Recognition of an acidic helical surface by a nanobody

A surface that mixes exposed hydrocarbon with carboxylates poses two problems at once. A binder has to cover the nonpolar side chains closely enough to displace water, while leaving the acids beside them either solvated or paired. The mostly helical site studied here, on a phosphopantetheine-binding protein from Streptomyces, was such a surface. Everything said about binding in this account derives from computed structures, and neither structures nor outcomes were measured.

The target sequence was: MINASPVNHEPEQGVVMSQASAESSALERLLEVISDTLEMEVKDGSVSFLGLGGDSLAAIIVAETLREEGLIVEIGDIFSDMPLERVATALQAP

The starting nanobody was: QVQLVESGGGLVQAGGTLKLSCAASGSISSFIIMAWYRQAPGKQRELVASISRSGSTFYADSVKGRFTISKDNAENTLYLRMNSLKPEDTAVYYCKAVERLGNYLVHYWGQGTQVTVSS

Predicted complex (target, then binder):
């Protein structure tokens, strides 16, 4: 008995979910870079960089790390009381 | 292990100019950021200016428009040109460099150079 290859090997829902996935990935990447820079585990996007005790140099390091990966964010958006999930929505490809 | 050595500090009258140098014992082109900090007596050390690997700069509001950070990768040297100096700029100035190694940051500090601005 020989089964033919599945016809639906790439569902189109992946394309629509790619935009939501990309925003979720941006938040996850932002939190990962902040976690590495501040040397702590940050999983909660509702906190702010200032609320985590981040200083201005740490914010600059985060922004530069993201820039080198092609993600643009203003240092002032990071170095603020803005929730990180909101900061993540401001990330832009150049 | 990278070493950072500051120079160019001294006594200057208010309104004067100084240029600080920070010589690195190795290549500075790989540092994600280099910075100048300062510490006045009885105060916390504060960021003055930074320059990233890509050349992007940041300045504290108190020095913006008066100070200029720059670097020379060929000479492995960081600079701070300080114009229109005020007595409030009196501090020990420290060079800082940060190297990102994967998920780690390695921080290097110089020993500092004294800047004294007389009224």
């Amino acid at each position: 008995m020989i089964n033919a290859s599945p016809v639906n090997h790439e569902p189109e829902q992946g394309v629509v979910m790619s935009q939501a996935s990309a925003e979720s990935s941006a938040l996850e990447r932002l939190l990962e870079v902040i976690s590495d820079t501040l040397e702590m585990e940050v999983k909660d996007g509702s906190v702010s960089f200032l609320g985590l005790g981040g200083d201005s140099l740490a914010a600059i390091i985060v922004a530069e790390t993201l820039r080198e990966e092609g993600l643009i964010v203003e240092i002032g958006d990071i170095f603020s009381d803005m929730p990180l999930e909101r900061v993540a929505t401001a990330l832009q490809a150049p | 292990q990278v070493q950072l050595v500051e120079s160019g500090g001294g006594l200057v009258q208010a309104g004067g100019t100084l240029k600080l140098s920070c010589a690195a014992s190795g290549s500075i082109s790989s540092f994600i950021i280099m910075a100048w900090y300062r510490q006045a007596p009885g105060k916390q050390r504060e960021l003055v200016a930074s320059i990233s690997r890509s050349g992007s700069t940041f300045y504290a509001d108190s020095v913006k428009g008066r100070f200029t950070i720059s670097k020379d990768n060929a000479e492995n040297t960081l600079y701070l040109r300080m114009n229109s100096l005020k007595p409030e700029d009196t501090a020990v100035y420290y060079c800082k460099a940060v190297e990102r190694l994967g998920n780690y940051l390695v921080h290097y500090w110089g020993q500092g150079t004294q800047v004294t601005v007389s009224s």

Residues are numbered sequentially along each chain, without an antibody numbering scheme. The target presented a nonpolar patch of L57, I60 and I61, bordered by T37, T65 and the acids D36, E64, E68 and E69. In the starting model, the binder covered the patch with I33 of CDR1, F58 of CDR2, K96, V98 and L105 of CDR3, and the framework residues Y37 and L47. Its I32, S52, R53, S54, R100 and N103 met the polar border. Each candidate carried substitutions in the binder and was compared with the reference, the best design up to that point.

The first candidate, S52D in CDR2, was predicted to bind far more loosely than the starting design. The serine had lain against target E64 and formed a hydrogen bond with it. The variant could not be placed reliably on the target, but repulsion between neighboring carboxylates was a likely cause.

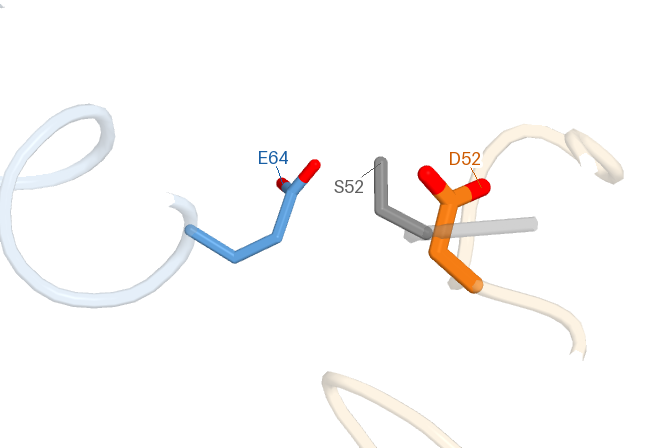
S52D beside target E64, with the old side chain in gray, the new one in orange and target residues in blue. These views use one predicted model apiece and draw its polar contacts as dashes; only those that persist from model to model count as bonds in the text.

For the I33W and K96V variant, the computed interface bound far worse. Binder I33 had touched target L57, I60 and I61, and K96 had rested against L57. No dependable pose emerged. Tryptophan may have been too bulky, or valine too short, and the effects could not be separated.

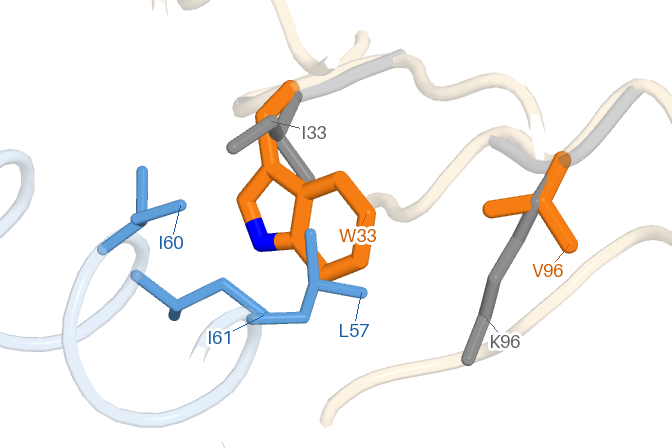
I33W and K96V with target L57, I60 and I61, the variant laid onto the earlier design's pose.

Following V98I in CDR3, the binder was expected to hold the target much more weakly. The valine had met target I61, and the variant's position was uncertain. So large a response to one added methylene group suggested that little room was available.

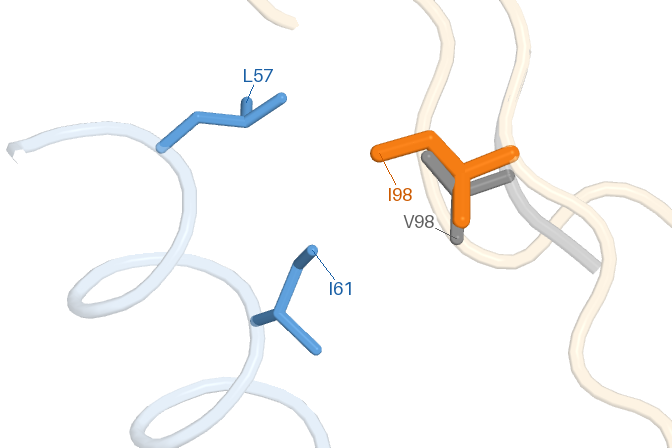
V98I near target L57 and I61.

Relative to the reference, F58M with L105F made the predicted interaction stronger. Binder M58 retained the contact with target I60 and reached I75, while F105 added target D36 to the leucine's contacts with T37 and I61. Binder R100 also settled against target T65 and formed a salt bridge with E69, although binder N103 drew away from D36. A flexible methionine and a broad ring may each have fitted better, but this comparison could not divide the credit. Both were carried forward into the new reference.

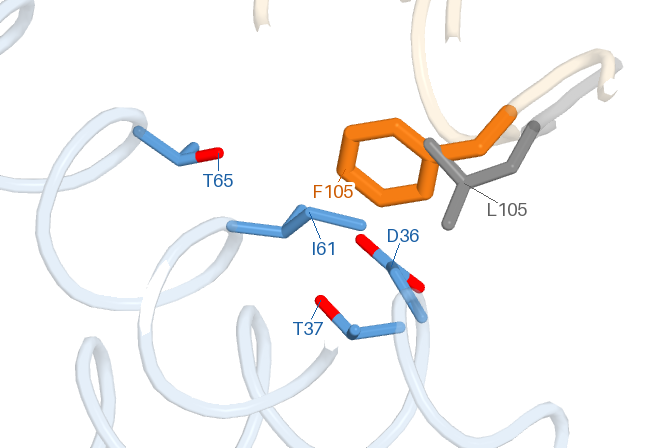
L105F among target D36, T37, I61 and T65.

S52V, compared with that reference, produced tighter modelled binding. The serine by then lay against target E64 without its earlier hydrogen bond, and valine kept the same contact. Glutamate has a nonpolar stem, which a small branched hydrocarbon plausibly covered better than a hydroxyl did. Binder Y37 lost touch with target L57, evidently at a tolerable cost. V52 joined the reference.

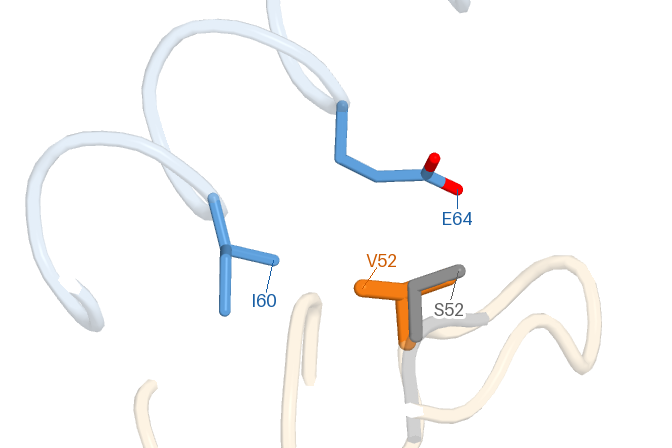
S52V beside target I60 and E64.

For V98I, tested on this new background, the predicted interface bound worse. This time there was a pose to inspect, and isoleucine touched target I61 just as valine had. The contacts did not explain the loss, though slight crowding would fit both results. Valine was retained.

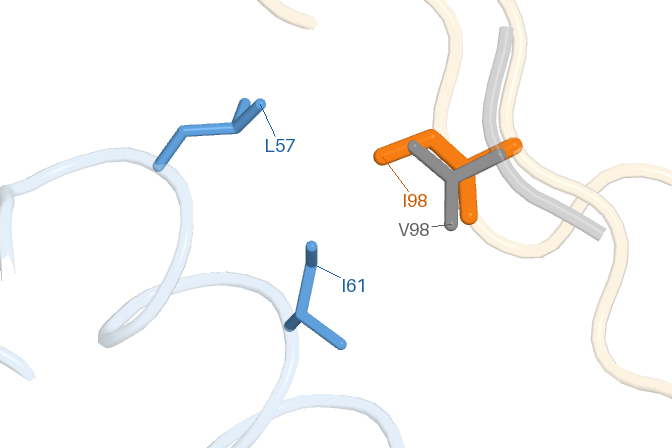
V98I with target L57 and I61.

Following F105Y, the binder was predicted to bind about as strongly as before. Tyrosine preserved the ring's contacts with target D36, T37 and I61 and added a hydrogen bond to T65. Such a bond replaces bonds to water, which may be why it brought no clear gain. The reference kept phenylalanine.

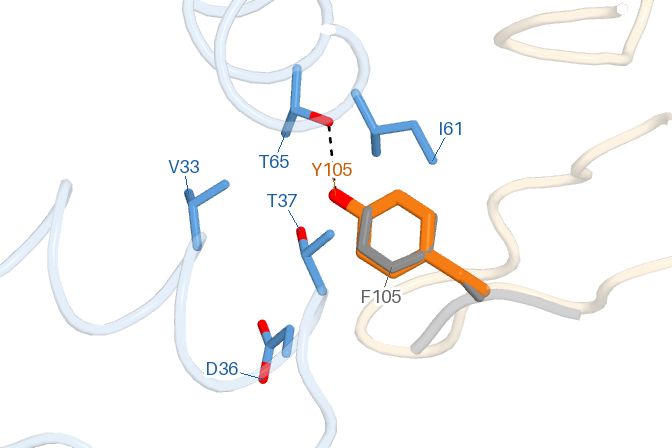
F105Y among target V33, D36, T37, I61 and T65.

Relative to the reference, A35L in CDR1 with R53S in CDR2 made the computed interaction far weaker. Leucine pressed against target L57, which alanine had only grazed, but binder L47 lost its own contact there. Serine exchanged the arginine's salt bridge with target E68 for hydrogen bonds to E64 and E68. Crowding around L57, loss of the positive charge, or both could have been responsible.

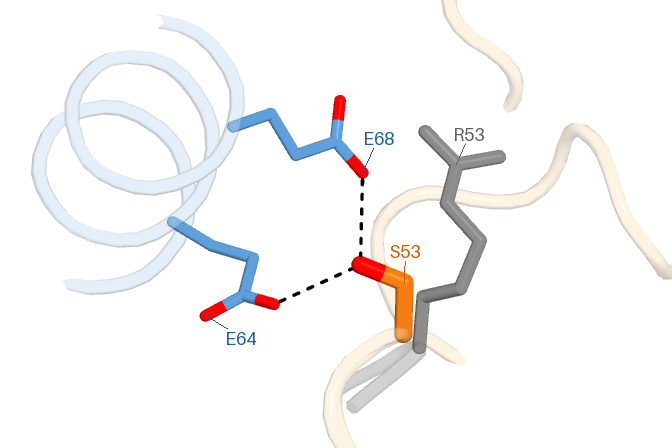
R53S near target E64 and E68.

V98R produced far looser predicted binding than the reference, and no trustworthy pose was found. Although the target was acidic, the valine it replaced had faced the nonpolar I61. A long, charged side chain probably found neither space nor a partner there.

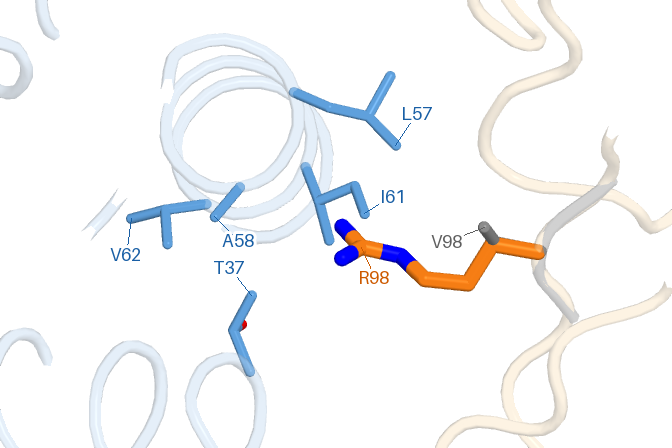
V98R with target T37, L57, A58, I61 and V62, the variant laid onto the earlier design's pose.

For the S54Y and F105M variant, the modelled interface bound much worse. Binder S54 had made hydrogen bonds to target E64, including through the backbone, whereas tyrosine only brushed E64, R67 and E68. Methionine kept the ring's contact with target I61 but gave up D36 and T37. Binder Y37 returned to target L57, yet each substitution had removed contacts, and either might account for the loss.

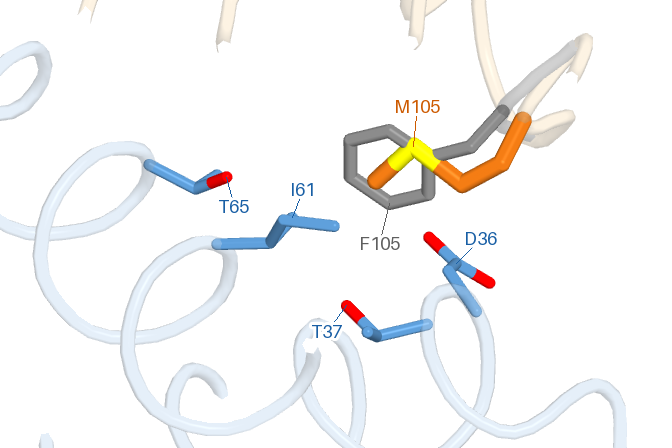
F105M with target D36, T37, I61 and T65.

Following R53G and S54R, the binder was expected to bind more weakly. The pair moved an arginine one place along CDR2. Glycine made no lasting contact, while R54 replaced the serine's hydrogen bonds with a salt bridge to target E64 and lay against both E64 and the like-charged R67. Binder R100 took up the pairing with target E68. The result suggested that a positive charge had to be placed with regard to the target's basic residues as well as its acids.

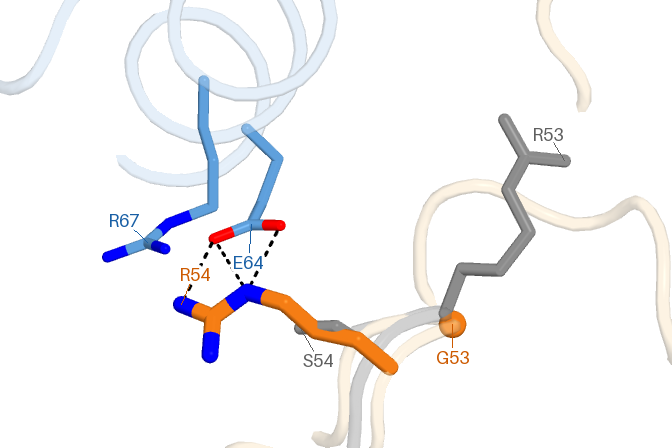
S54R and R53G near target E64 and R67, the old binder laid onto the new pose.

Relative to the reference, F105S made the predicted interaction much weaker. Serine lost the ring's contacts with target D36, T37 and I61 and merely skimmed E39. Binder R100 switched its salt bridge from target E69 to D36, and binder Y37 regained target L57. These shifts apparently could not replace the surface that the ring had covered.

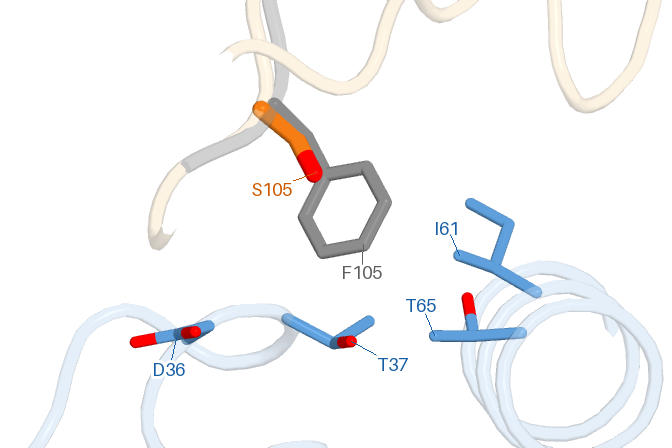
F105S with target D36, T37, I61 and T65.

I33M, compared with the reference, produced looser computed binding. Isoleucine had spanned target L57, I60 and I61, but methionine touched only L57, and binder L47 lost its contact with that leucine. Both side chains are nonpolar and similar in size, so the branched shape seemed to be what mattered.

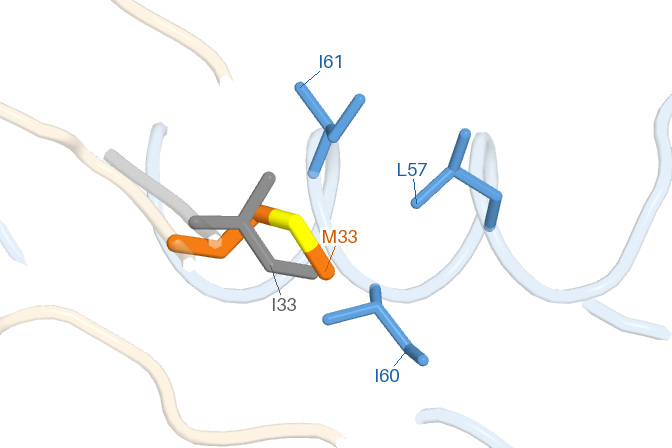
I33M over target L57, I60 and I61.

For the I32P and R53S variant, the predicted interface bound far worse, and its geometry remained unresolved. Binder I32 had lain against target E64 and T65, and R53 had paired with E68. Proline may have distorted CDR1, and serine removed the charge, but neither was tested alone.

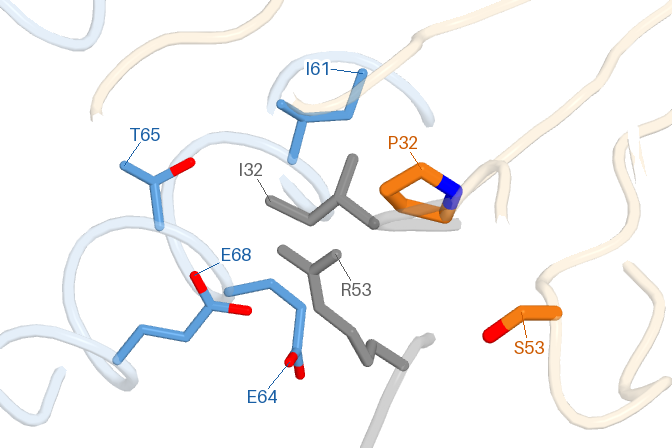
I32P and R53S near target I61, E64, T65 and E68.

Following R53K, the binder was modelled to bind about as strongly as before. Lysine preserved the salt bridge with target E68, which binder R100 now engaged as well. A long cationic side chain seemed sufficient, in keeping with the losses in the paired substitutions that had removed it. The reference kept arginine.

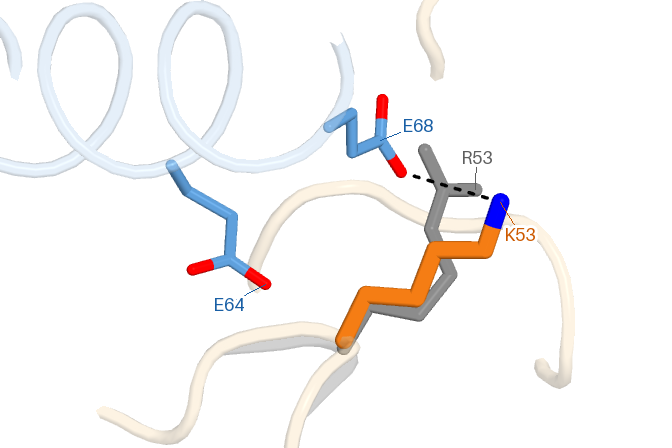
R53K near target E64 and E68.

Relative to the reference, F105L made the expected interaction far weaker. Leucine touched target D36 and T37 but not I61. Binder V98 also lost I61, and binder S54 lost its hydrogen bonds to E64. New contacts from binder I32 and R100 to target E68, and from binder Y37 to L57, did not compensate. This reversion isolated the value of the ring on this background and suggested that it helped seat the whole interface.

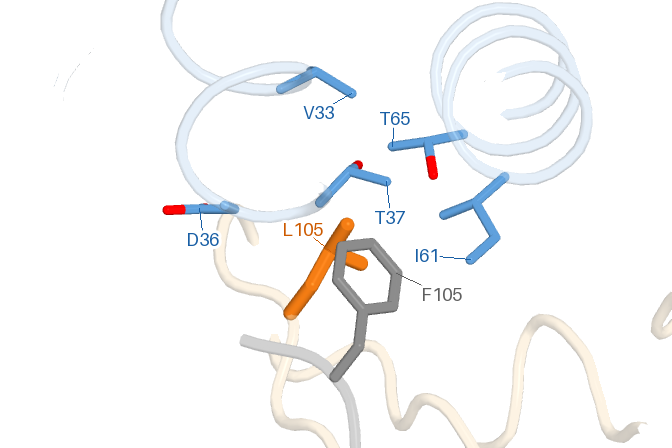
F105L among target V33, D36, T37, I61 and T65.

I33Y with V52A produced much looser predicted binding than the reference, with no credible pose. Tyrosine may have overfilled the space over target L57, I60 and I61, as was suspected of tryptophan, while alanine offered less surface to target E64. Their separate contributions were unknown.

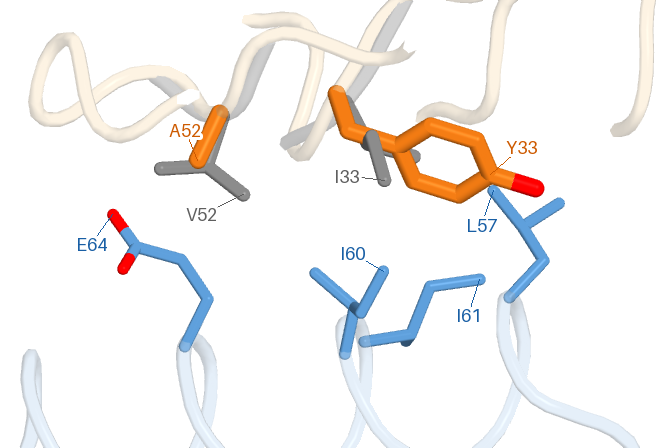
I33Y and V52A with target L57, I60, I61 and E64, the variant laid onto the earlier design's pose.

For the K96Q and N103R variant, the computed interface bound about the same. Glutamine lost most of the lysine's contact with target L57, while arginine turned a marginal contact with target D36 into a salt bridge. A loss and a gain may have cancelled, or both may have mattered little. Neither substitution was adopted.

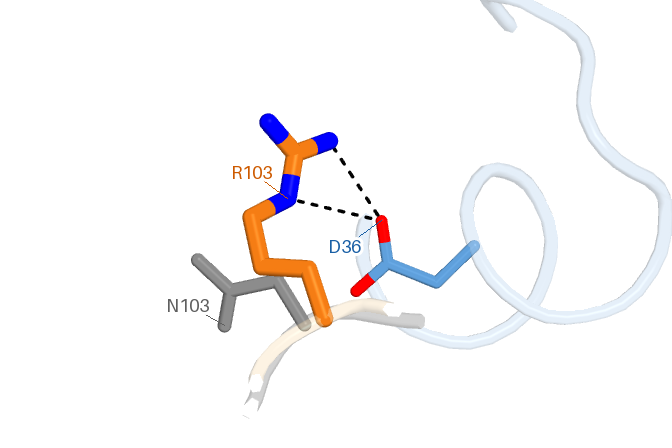
N103R beside target D36.

Following V52A and R100H, the binder was predicted to bind much more weakly. Alanine still touched target E64. Histidine, shorter than arginine and usually neutral, lost the salt bridge with target E69 and scarcely reached T65. Relief of the arginine's closeness to the like-charged target R29, and a renewed contact between binder Y37 and target L57, were not enough. The contacts pointed toward R100H, but the smaller residue at position 52 could also have contributed.

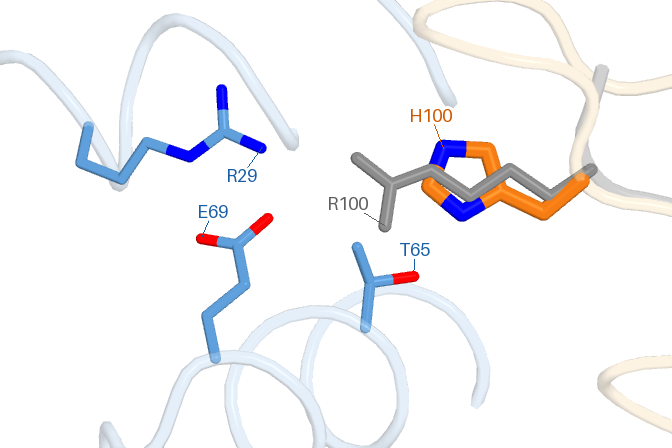
R100H near target R29, T65 and E69.

The best design overall therefore carried S52V, F58M and L105F. It had a confidently modelled interface and was predicted to bind far better than the starting nanobody.

Its sequence was: QVQLVESGGGLVQAGGTLKLSCAASGSISSFIIMAWYRQAPGKQRELVASIVRSGSTMYADSVKGRFTISKDNAENTLYLRMNSLKPEDTAVYYCKAVERLGNYFVHYWGQGTQVTVSS

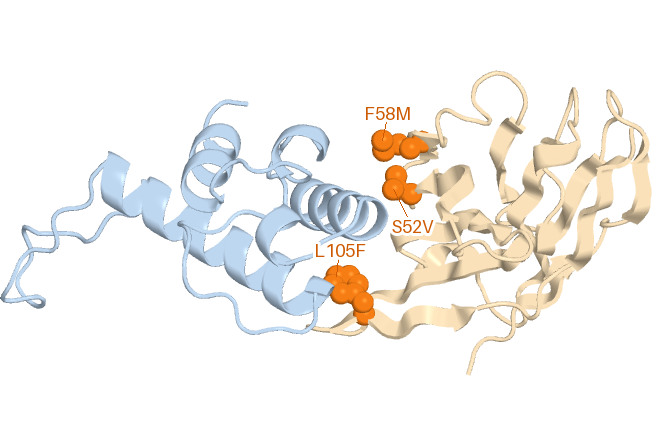
The final complex, with the target in pale blue, the binder in pale orange and the side chains that differ from the start as orange spheres.

At the nonpolar center of this site, the predictions favored compact, branched side chains: binder I33 across target L57, I60 and I61, and binder V98 against I61. Binder L47, K96 and M58 completed the cover, although the benefit of M58 was never isolated. Position 105 called for an aromatic ring, phenylalanine or tyrosine, spanning target D36, T37 and I61. Around target E64, the favored arrangement was valine at binder position 52, a hydrogen-bonding serine at 54 and isoleucine at 32. At the acidic edge, it was arginine or lysine at binder position 53 for target E68, and probably arginine at 100 for E69.

The predictions disfavored an acid at position 52, extra bulk or charge at 98, methionine at 33 and the nonaromatic residues tried at 105. Paired substitutions also cautioned, less conclusively, against aromatics at 33, large side chains at 35 or 54, proline at 32 and removal of the charges at 53 and 100. An added hydrogen bond or salt bridge did not reliably improve predicted binding, which appeared to depend on a close nonpolar fit with positive charges kept at its rim.